# A nanobody on the helical face of a DUF2383 protein

A lysine stood out on the helical face of the target, a DUF2383 domain-containing protein from Halomonadaceae. Set among leucines and a valine, it offered a binder both a charged tip and a long hydrocarbon stem. Nothing here was tested at the bench: all structures and effects on binding were model predictions.

Target sequence, possibly a single domain: MPTTTPSLARLVLVLDKLLSLADTHERDELARYRQLAFSFLTYDTAVSRLMASLGIQCEMRLETLEWVTKEFGLPPRASRPSSHTHQANRQRTARLVNQHFFINDPRMACDELNHAIDKAAFSLHFYDNLMEASAMPALTPVLSAIIKQKRTEHAVLVDYLDNFAERQREASSA

Starting nanobody: DVQLVESGGGLVQPGGSLRLSCAASESISSIILMAWYRQGPGEQRELVAVIVGEDDKDYADSVKGRFTISRDNAKNMVYLLMSNLRPEDTAVYYCNRGLNGPWGQGTQVTVSS

In silico complex, binder last:
């Protein structure tokens, strides 16, 4: 009989909670990037395509989280009550799109890009903390890869804002 | 390099209450897991309580219903409110931001008549 000390089983349950936070985080980020891709569609197609590609990265990370969940013998995340939260997030995103269809103002565009940069920095910090919290060698390669992706995504967004701001100055000089 | 310092331990009678405190050297608002562990005489360290994110809490079966973990991000503090204490709760209590070390000195809780 196993000992009555539940350390390993309880640690796996705590890991499941951490993975649930990561899943929710990526679904929220996916919703934001999809909204931005739509909002920039008629204003700046290069930014729109960037946002769509960042959304695809979120989808790939969600698949990675499902793989990790399976490797620990945990139920698939899509089959859980928390999938109800993901449906609510999709409905919220559709509602937001109906309120603000398109970017039509350079100030609005700059504000949305700055907000995206802040969210990307938060996402990087979130996964740094997740790495620290889990402290599991089995997760280190996966979390390290995600952190590298997040660092790159933040840098790409910063580059796009810098280029956008430069085009703004050139456009307003007469 | 967040440093965590445990306090609030002491000697109490069975049925008594204590509140343990974990003071962080840096902001804890972005820390996604905070936990309390304990190690009794001659025993291995065990997970007692955990808070994941803002309010997702879990407890060891032996303390469920008697202990409450909470966090105060504004004060950079994590608490363990212990009620209806029993002699078997006697241990050194540690707080940690992860599922494994490093460990501080802890705070001693002794439950004795």
């Amino acid at each position: 009989m196993p000992t009555t000390t539940p350390s390993l089983a309880r640690l796996v349950l705590v890991l499941d909670k951490l993975l649930s936070l990561a899943d929710t985080h990526e679904r929220d980020e996916l919703a934001r990037y999809r909204q931005l891709a739509f909002s920039f569609l008629t204003y700046d197609t290069a930014v729109s395509r960037l946002m769509a590609s960042l959304g695809i990265q979120c989808e790939m990370r969600l698949e990675t989280l499902e793989w990790v969940t399976k490797e620990f013998g945990l139920p698939p995340r899509a089959s859980r009550p928390s999938s109800h939260t993901h449906q609510a997030n999709r409905q919220r995103t559709a509602r937001l799109v109906n309120q603000h269809f398109f970017i039509n103002d350079p100030r609005m565009a700059c504000d949305e890009l700055n907000h995206a940069i802040d969210k990307a920095a938060f996402s990087l910090h979130f996964y740094d903390n997740l790495m620290e919290a889990s402290a599991m060698p089995a997760l280190t390669p996966v979390l390290s890869a995600i952190i590298k992706q997040k660092r790159t995504e933040h840098a790409v967004l910063v580059d796009y804002l810098d280029n956008f701001a430069e085009r703004q100055r050139e456009a307003s000089s007469a | 390099d967040v440093q965590l310092v445990e306090s609030g331990g002491g000697l109490v009678q069975p049925g008594g209450s204590l509140r343990l405190s974990c003071a962080a050297s840096e902001s804890i608002s972005s820390i996604i897991l905070m936990a309390w562990y304990r190690q009794g005489p001659g025993e291995q360290r065990e997970l007692v309580a955990v808070i994941v994110g803002e309010d997702d809490k879990d407890y060891a079966d032996s303390v469920k219903g008697r202990f409450t973990i909470s966090r105060d991000n504004a004060k950079n503090m994590v608490y363990l409110l212990m009620s209806n204490l029993r002699p078997e709760d006697t241990a050194v209590y540690y707080c940690n931001r992860g599922l494994n070390g490093p460990w501080g000195q802890g705070t001693q809780v002794t439950v004795s008549s």

Residues are numbered sequentially along each chain, without an antibody numbering scheme. The lysine was target K17, part of a helical stretch running through R10, V14, L18 and L21. Another stretch, from target H125 to S134, completed the main surface. Each mutant was compared with the parent sequence, the best design up to that point.

## The nonpolar patch around target V14 and L18

L99I, in CDR3, was predicted to be harmful. Binder L99 had packed against target L11 and V14 and shared a backbone hydrogen bond with A133. Isoleucine kept these contacts and added L15 and S134, but binder I32 lost touch with target L18 and A133. Branching nearer the backbone may have shifted the nanobody, trading packing in one loop for packing in another.

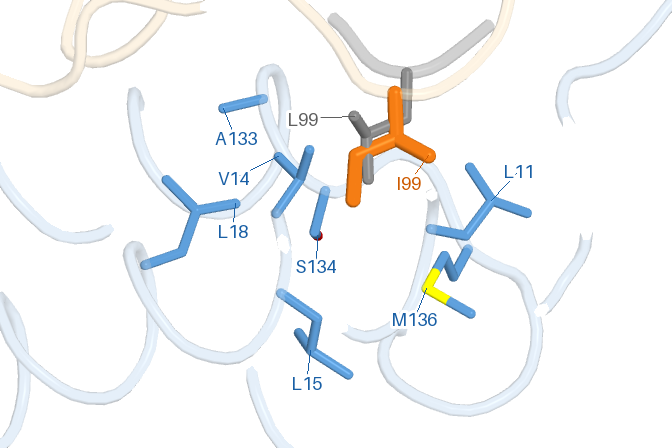
L99I near target L11, V14, L15 and A133, with the old side chain gray, the new one orange and target residues blue. Here and below, any dashes link polar atoms that lie close in one sampled model; a bond that most other predictions lack is treated as absent in the text.

The combination V52I, G98P and L99I was predicted to be very harmful. Binder V52 had rested on target K17 and L21, while G98 grazed E132 and A133. No reliable complex emerged. Proline could have constrained the backbone beside the hydrogen bond at position 99, but its effect could not be separated from those of the isoleucines.

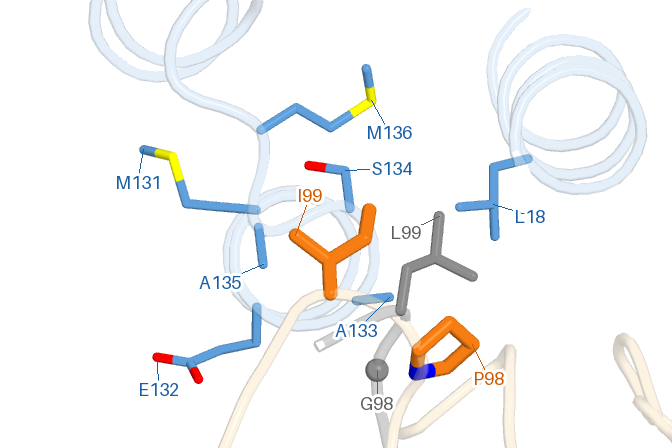
L99I and G98P, overlaid on the earlier pose, near target E132, A133 and S134.

L33M, in CDR1, was predicted to be helpful. Leucine had touched target L18 and A133. Methionine kept both and reached V14, while binder V52 gained contact with target L18. The longer, unbranched side chain probably followed this nonpolar surface more closely, and the mutant became the parent sequence.

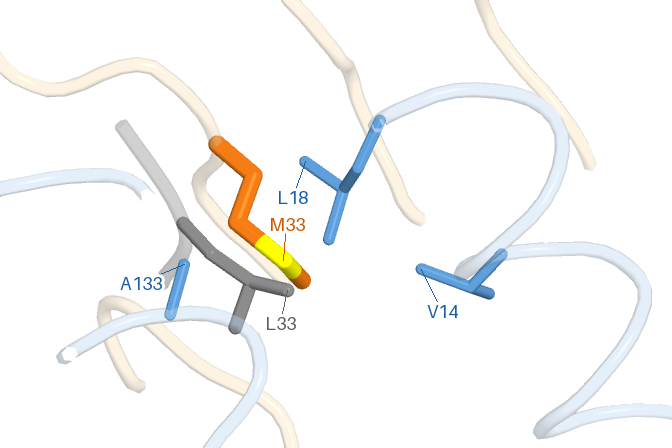
L33M near target V14, L18 and A133.

Together, I31N, M33L and E54S were predicted to be severely harmful. Binder I31 had only brushed target N129, E54 had no lasting contact, and M33 had lain on V14, L18 and A133. The mutant could not be placed with confidence. Leucine at 33 had supported a complex in the starting design, so that reversal alone seemed an insufficient explanation.

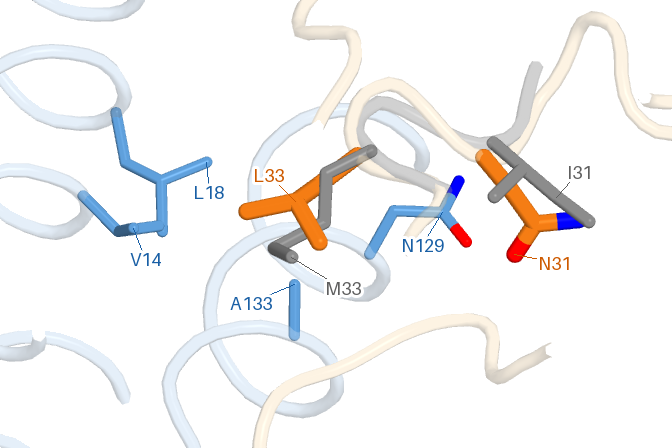
M33L and I31N, overlaid on the earlier pose, near target V14, L18, N129 and A133.

## The margins near target K17 and A135

For D58Y, in CDR2, the prediction was strongly harmful. Binder D58 lay against target K17 in the parent sequence, and in the starting design it had also formed a salt bridge with R10. With tyrosine, no dependable binding mode remained. A small acidic group plausibly suited this positively charged edge better than a bulky neutral ring.

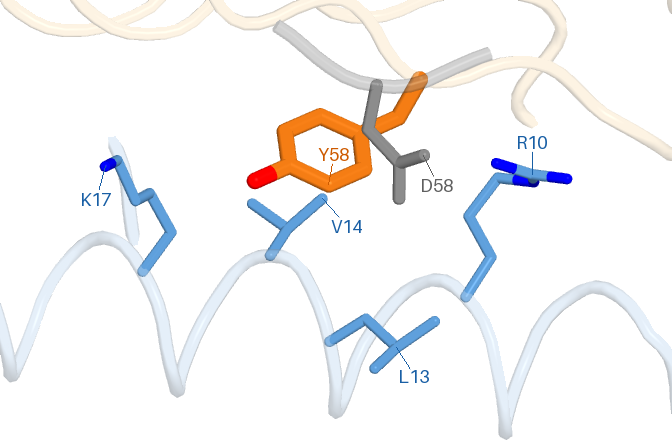
D58Y near target R10, V14 and K17.

N100S was predicted to be harmless but brought no gain, and the parent sequence stayed. Asparagine and serine both merely skimmed target A135, although binder R97 lost its packing against target E132. Either small polar residue apparently suited this margin.

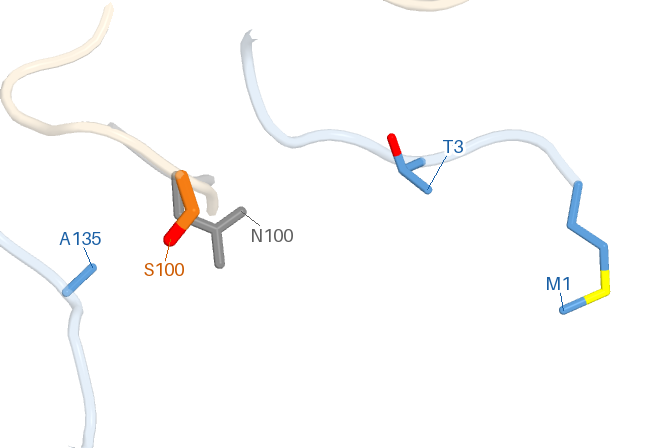
N100S near target M1, T3 and A135.

## The seam between target L18 and A133

A mutant carrying S30T, I32L and L99V was predicted to be harmful. Binder position 30 kept its backbone hydrogen bond to target N129. I32 had spanned target L18, L21, F126, N129, L130 and A133, whereas leucine let go of L18 and A133. Valine at 99 kept only L11, losing V14 and the backbone bond to A133, and binder V52 exchanged target L18 for L21. Thinner packing was a likely cause, though no single mutation could be blamed.

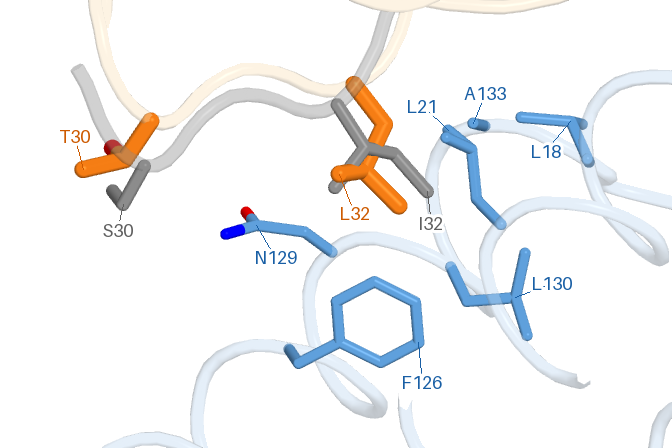
I32L and S30T near target L18, F126, N129 and A133.

I31N, V52D and G98W were jointly predicted to be very harmful. Binder I31 and G98 had made glancing contact with target N129 and A133 respectively, and V52 had packed on K17 and L18. The model found no convincing complex. Charge beside a target leucine, or a large ring in place of glycine, could each have been costly.

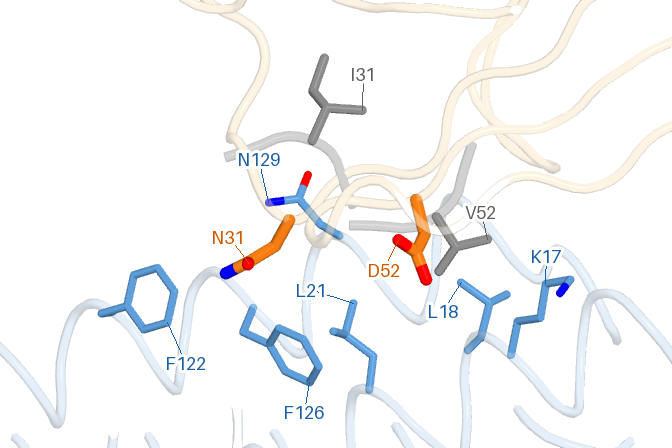
V52D and I31N, overlaid on the earlier pose, near target K17, L18, L21 and N129.

The prediction for M33L with D56S and N100Y was also strongly harmful. These mutations replaced the methionine lying on target V14, L18 and A133, removed the aspartate that packed and formed a salt bridge with K17, and put a ring near A135. The binding mode became uncertain. Losing the charge pair may have mattered, but D56S was never tried alone.

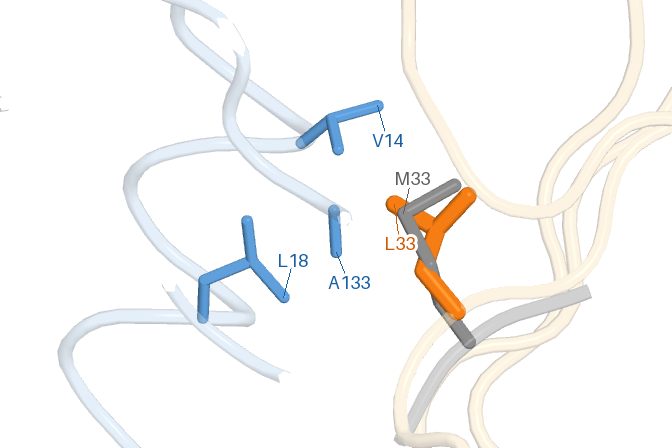
M33L near target V14, L18 and A133.

## The rim near target N129 and A135

I31V, K57I and N100S were together predicted to be helpful. Binder positions 31 and 100 still only grazed target N129 and A135. Position 57 lost its faint contact with K17, and binder V52 lost target L18, so the contacts did not explain the gain. Removing a positive charge near K17 might have contributed, but this was not isolated. All three mutations entered the parent sequence.

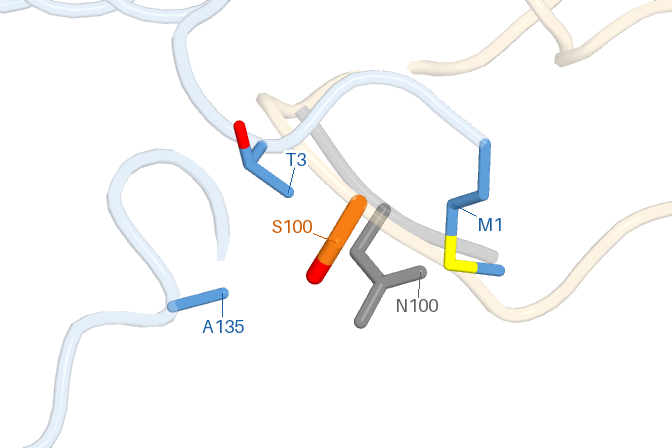
N100S near target M1, T3 and A135.

## The hydrophobic contacts of CDR2 and CDR3

L99F was predicted to be harmful. In this parent sequence, binder L99 touched target V14 and S134 and held the backbone bond to A133. Phenylalanine preserved all of that and also reached L11, L15, L18 and M136. The wider contact did not account for the outcome; perhaps the rigid ring fitted only with strain.

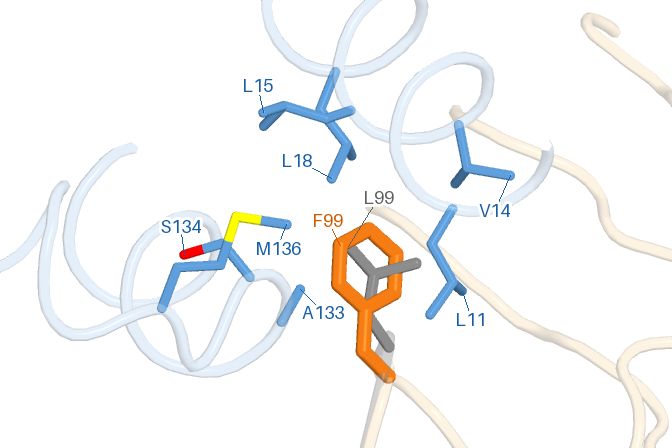
L99F near target L11, V14, L15, L18 and M136.

Combining G53H, R97Y and L99I was predicted to be severely harmful. Binder G53 had sat at the edge of target L21, R97 had formed a salt bridge with E132, and L99 had met V14, A133 and S134. No trustworthy placement was found. Tyrosine could not replace the arginine's charge, but histidine also added bulk, and L99I had already been unfavorable alone.

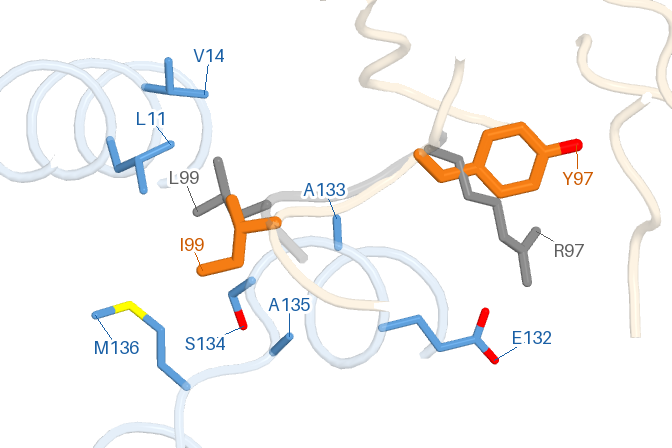
L99I and R97Y, overlaid on the earlier pose, near target V14, E132 and A133.

V52T on its own was predicted to be very harmful. Binder V52 had packed on target K17 and L21, and threonine left no reliable complex. The two residues are nearly the same shape, but threonine has a hydroxyl in place of a methyl. The lysine stem and nearby leucines presumably offered little to repay the loss of water around that polar group.

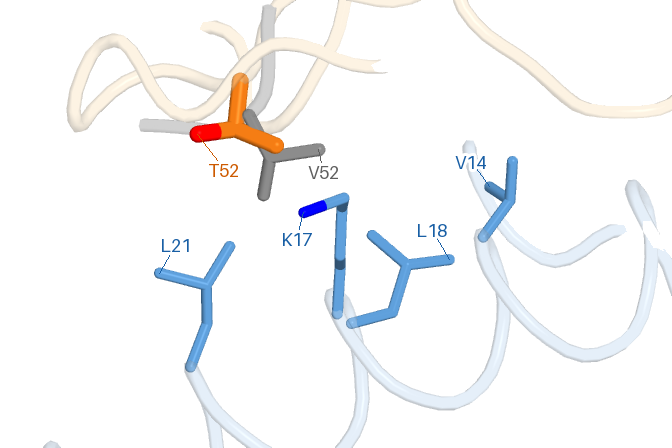
V52T near target V14, K17, L18 and L21.

Shortening the CDR3 leucine with L99A was predicted to be strongly harmful. L99 had lain against target V14 and S134, and with alanine the nanobody had no well-defined position. Alanine could in principle still make the backbone bond to A133, which suggested that side-chain packing was needed to hold the loop there.

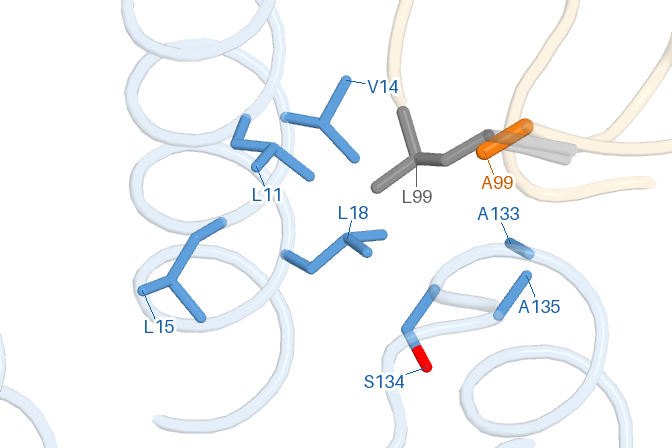
L99A near target L11, V14, A133 and S134.

## CDR1, from the nanobody core to target H125

M34L was predicted to be helpful. Neither side chain made steady contact with the target, yet binder L47 gained target L11, and both V52 and L99 gained L18. Position 34 usually points into a nanobody's core, so leucine may have adjusted the support beneath the binding surface. It was kept in the parent sequence.

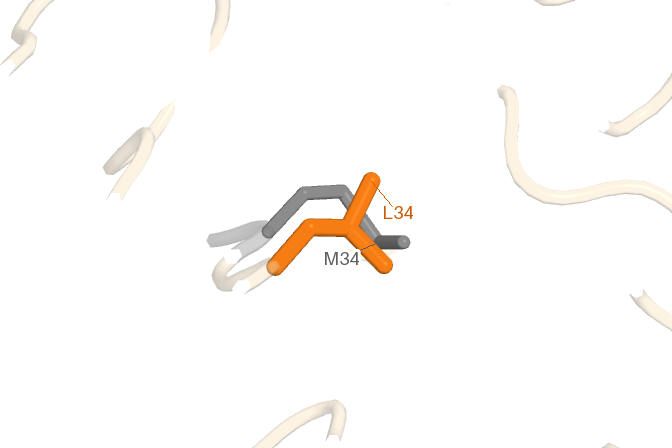
M34L, with no target residue close enough to be drawn.

S30F was predicted to be harmless, with no clear advantage, and was not adopted. Binder S30 had hydrogen-bonded to target H125 and, through a backbone bond, to N129. Phenylalanine gave up both and packed against F122 and H125. Aromatic contact seemed to compensate for the lost polar interactions.

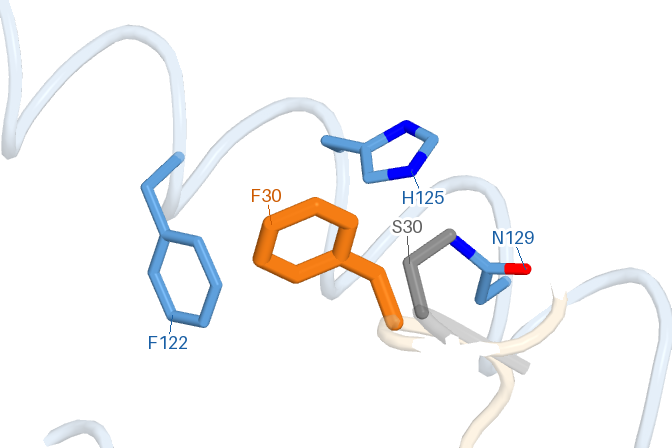
S30F near target F122, H125 and N129.

## The whole interface

The best design carried I31V, L33M, M34L, K57I and N100S. It was predicted to be much better than the starting nanobody, and its interface was modelled with confidence.

Final nanobody: DVQLVESGGGLVQPGGSLRLSCAASESISSVIMLAWYRQGPGEQRELVAVIVGEDDIDYADSVKGRFTISRDNAKNMVYLLMSNLRPEDTAVYYCNRGLSGPWGQGTQVTVSS

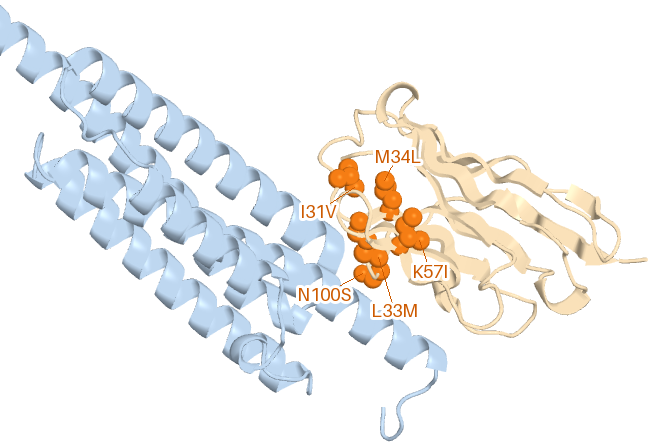
The final complex, with the target pale blue, the binder pale orange and side chains that differ from the start as orange spheres.

The predictions favored a nonpolar center with closely matched shapes. Binder I32 bridged target L18 and the surface from F126 to A133, flexible M33 covered V14 and L18, and V52 lay on K17, L18 and L21. Binder L47 and V50 extended this packing over target R10, L11 and V14. Position 99 did best with leucine, which combined packing with a backbone bond to A133, and leucine at 34 appeared to help from behind.

Around that center, the favored design paired opposite charges: binder D56 with target K17, D58 and D61 with R10, and R97 with E132. Only D58 among these was mutated alone. There was more freedom at position 30, which accepted serine or phenylalanine, and at 100, which accepted asparagine or serine. The predictions argued against a polar side chain at 52, tyrosine in place of the acid at 58, and a smaller, β-branched or aromatic residue at 99, even one that touched more of the target.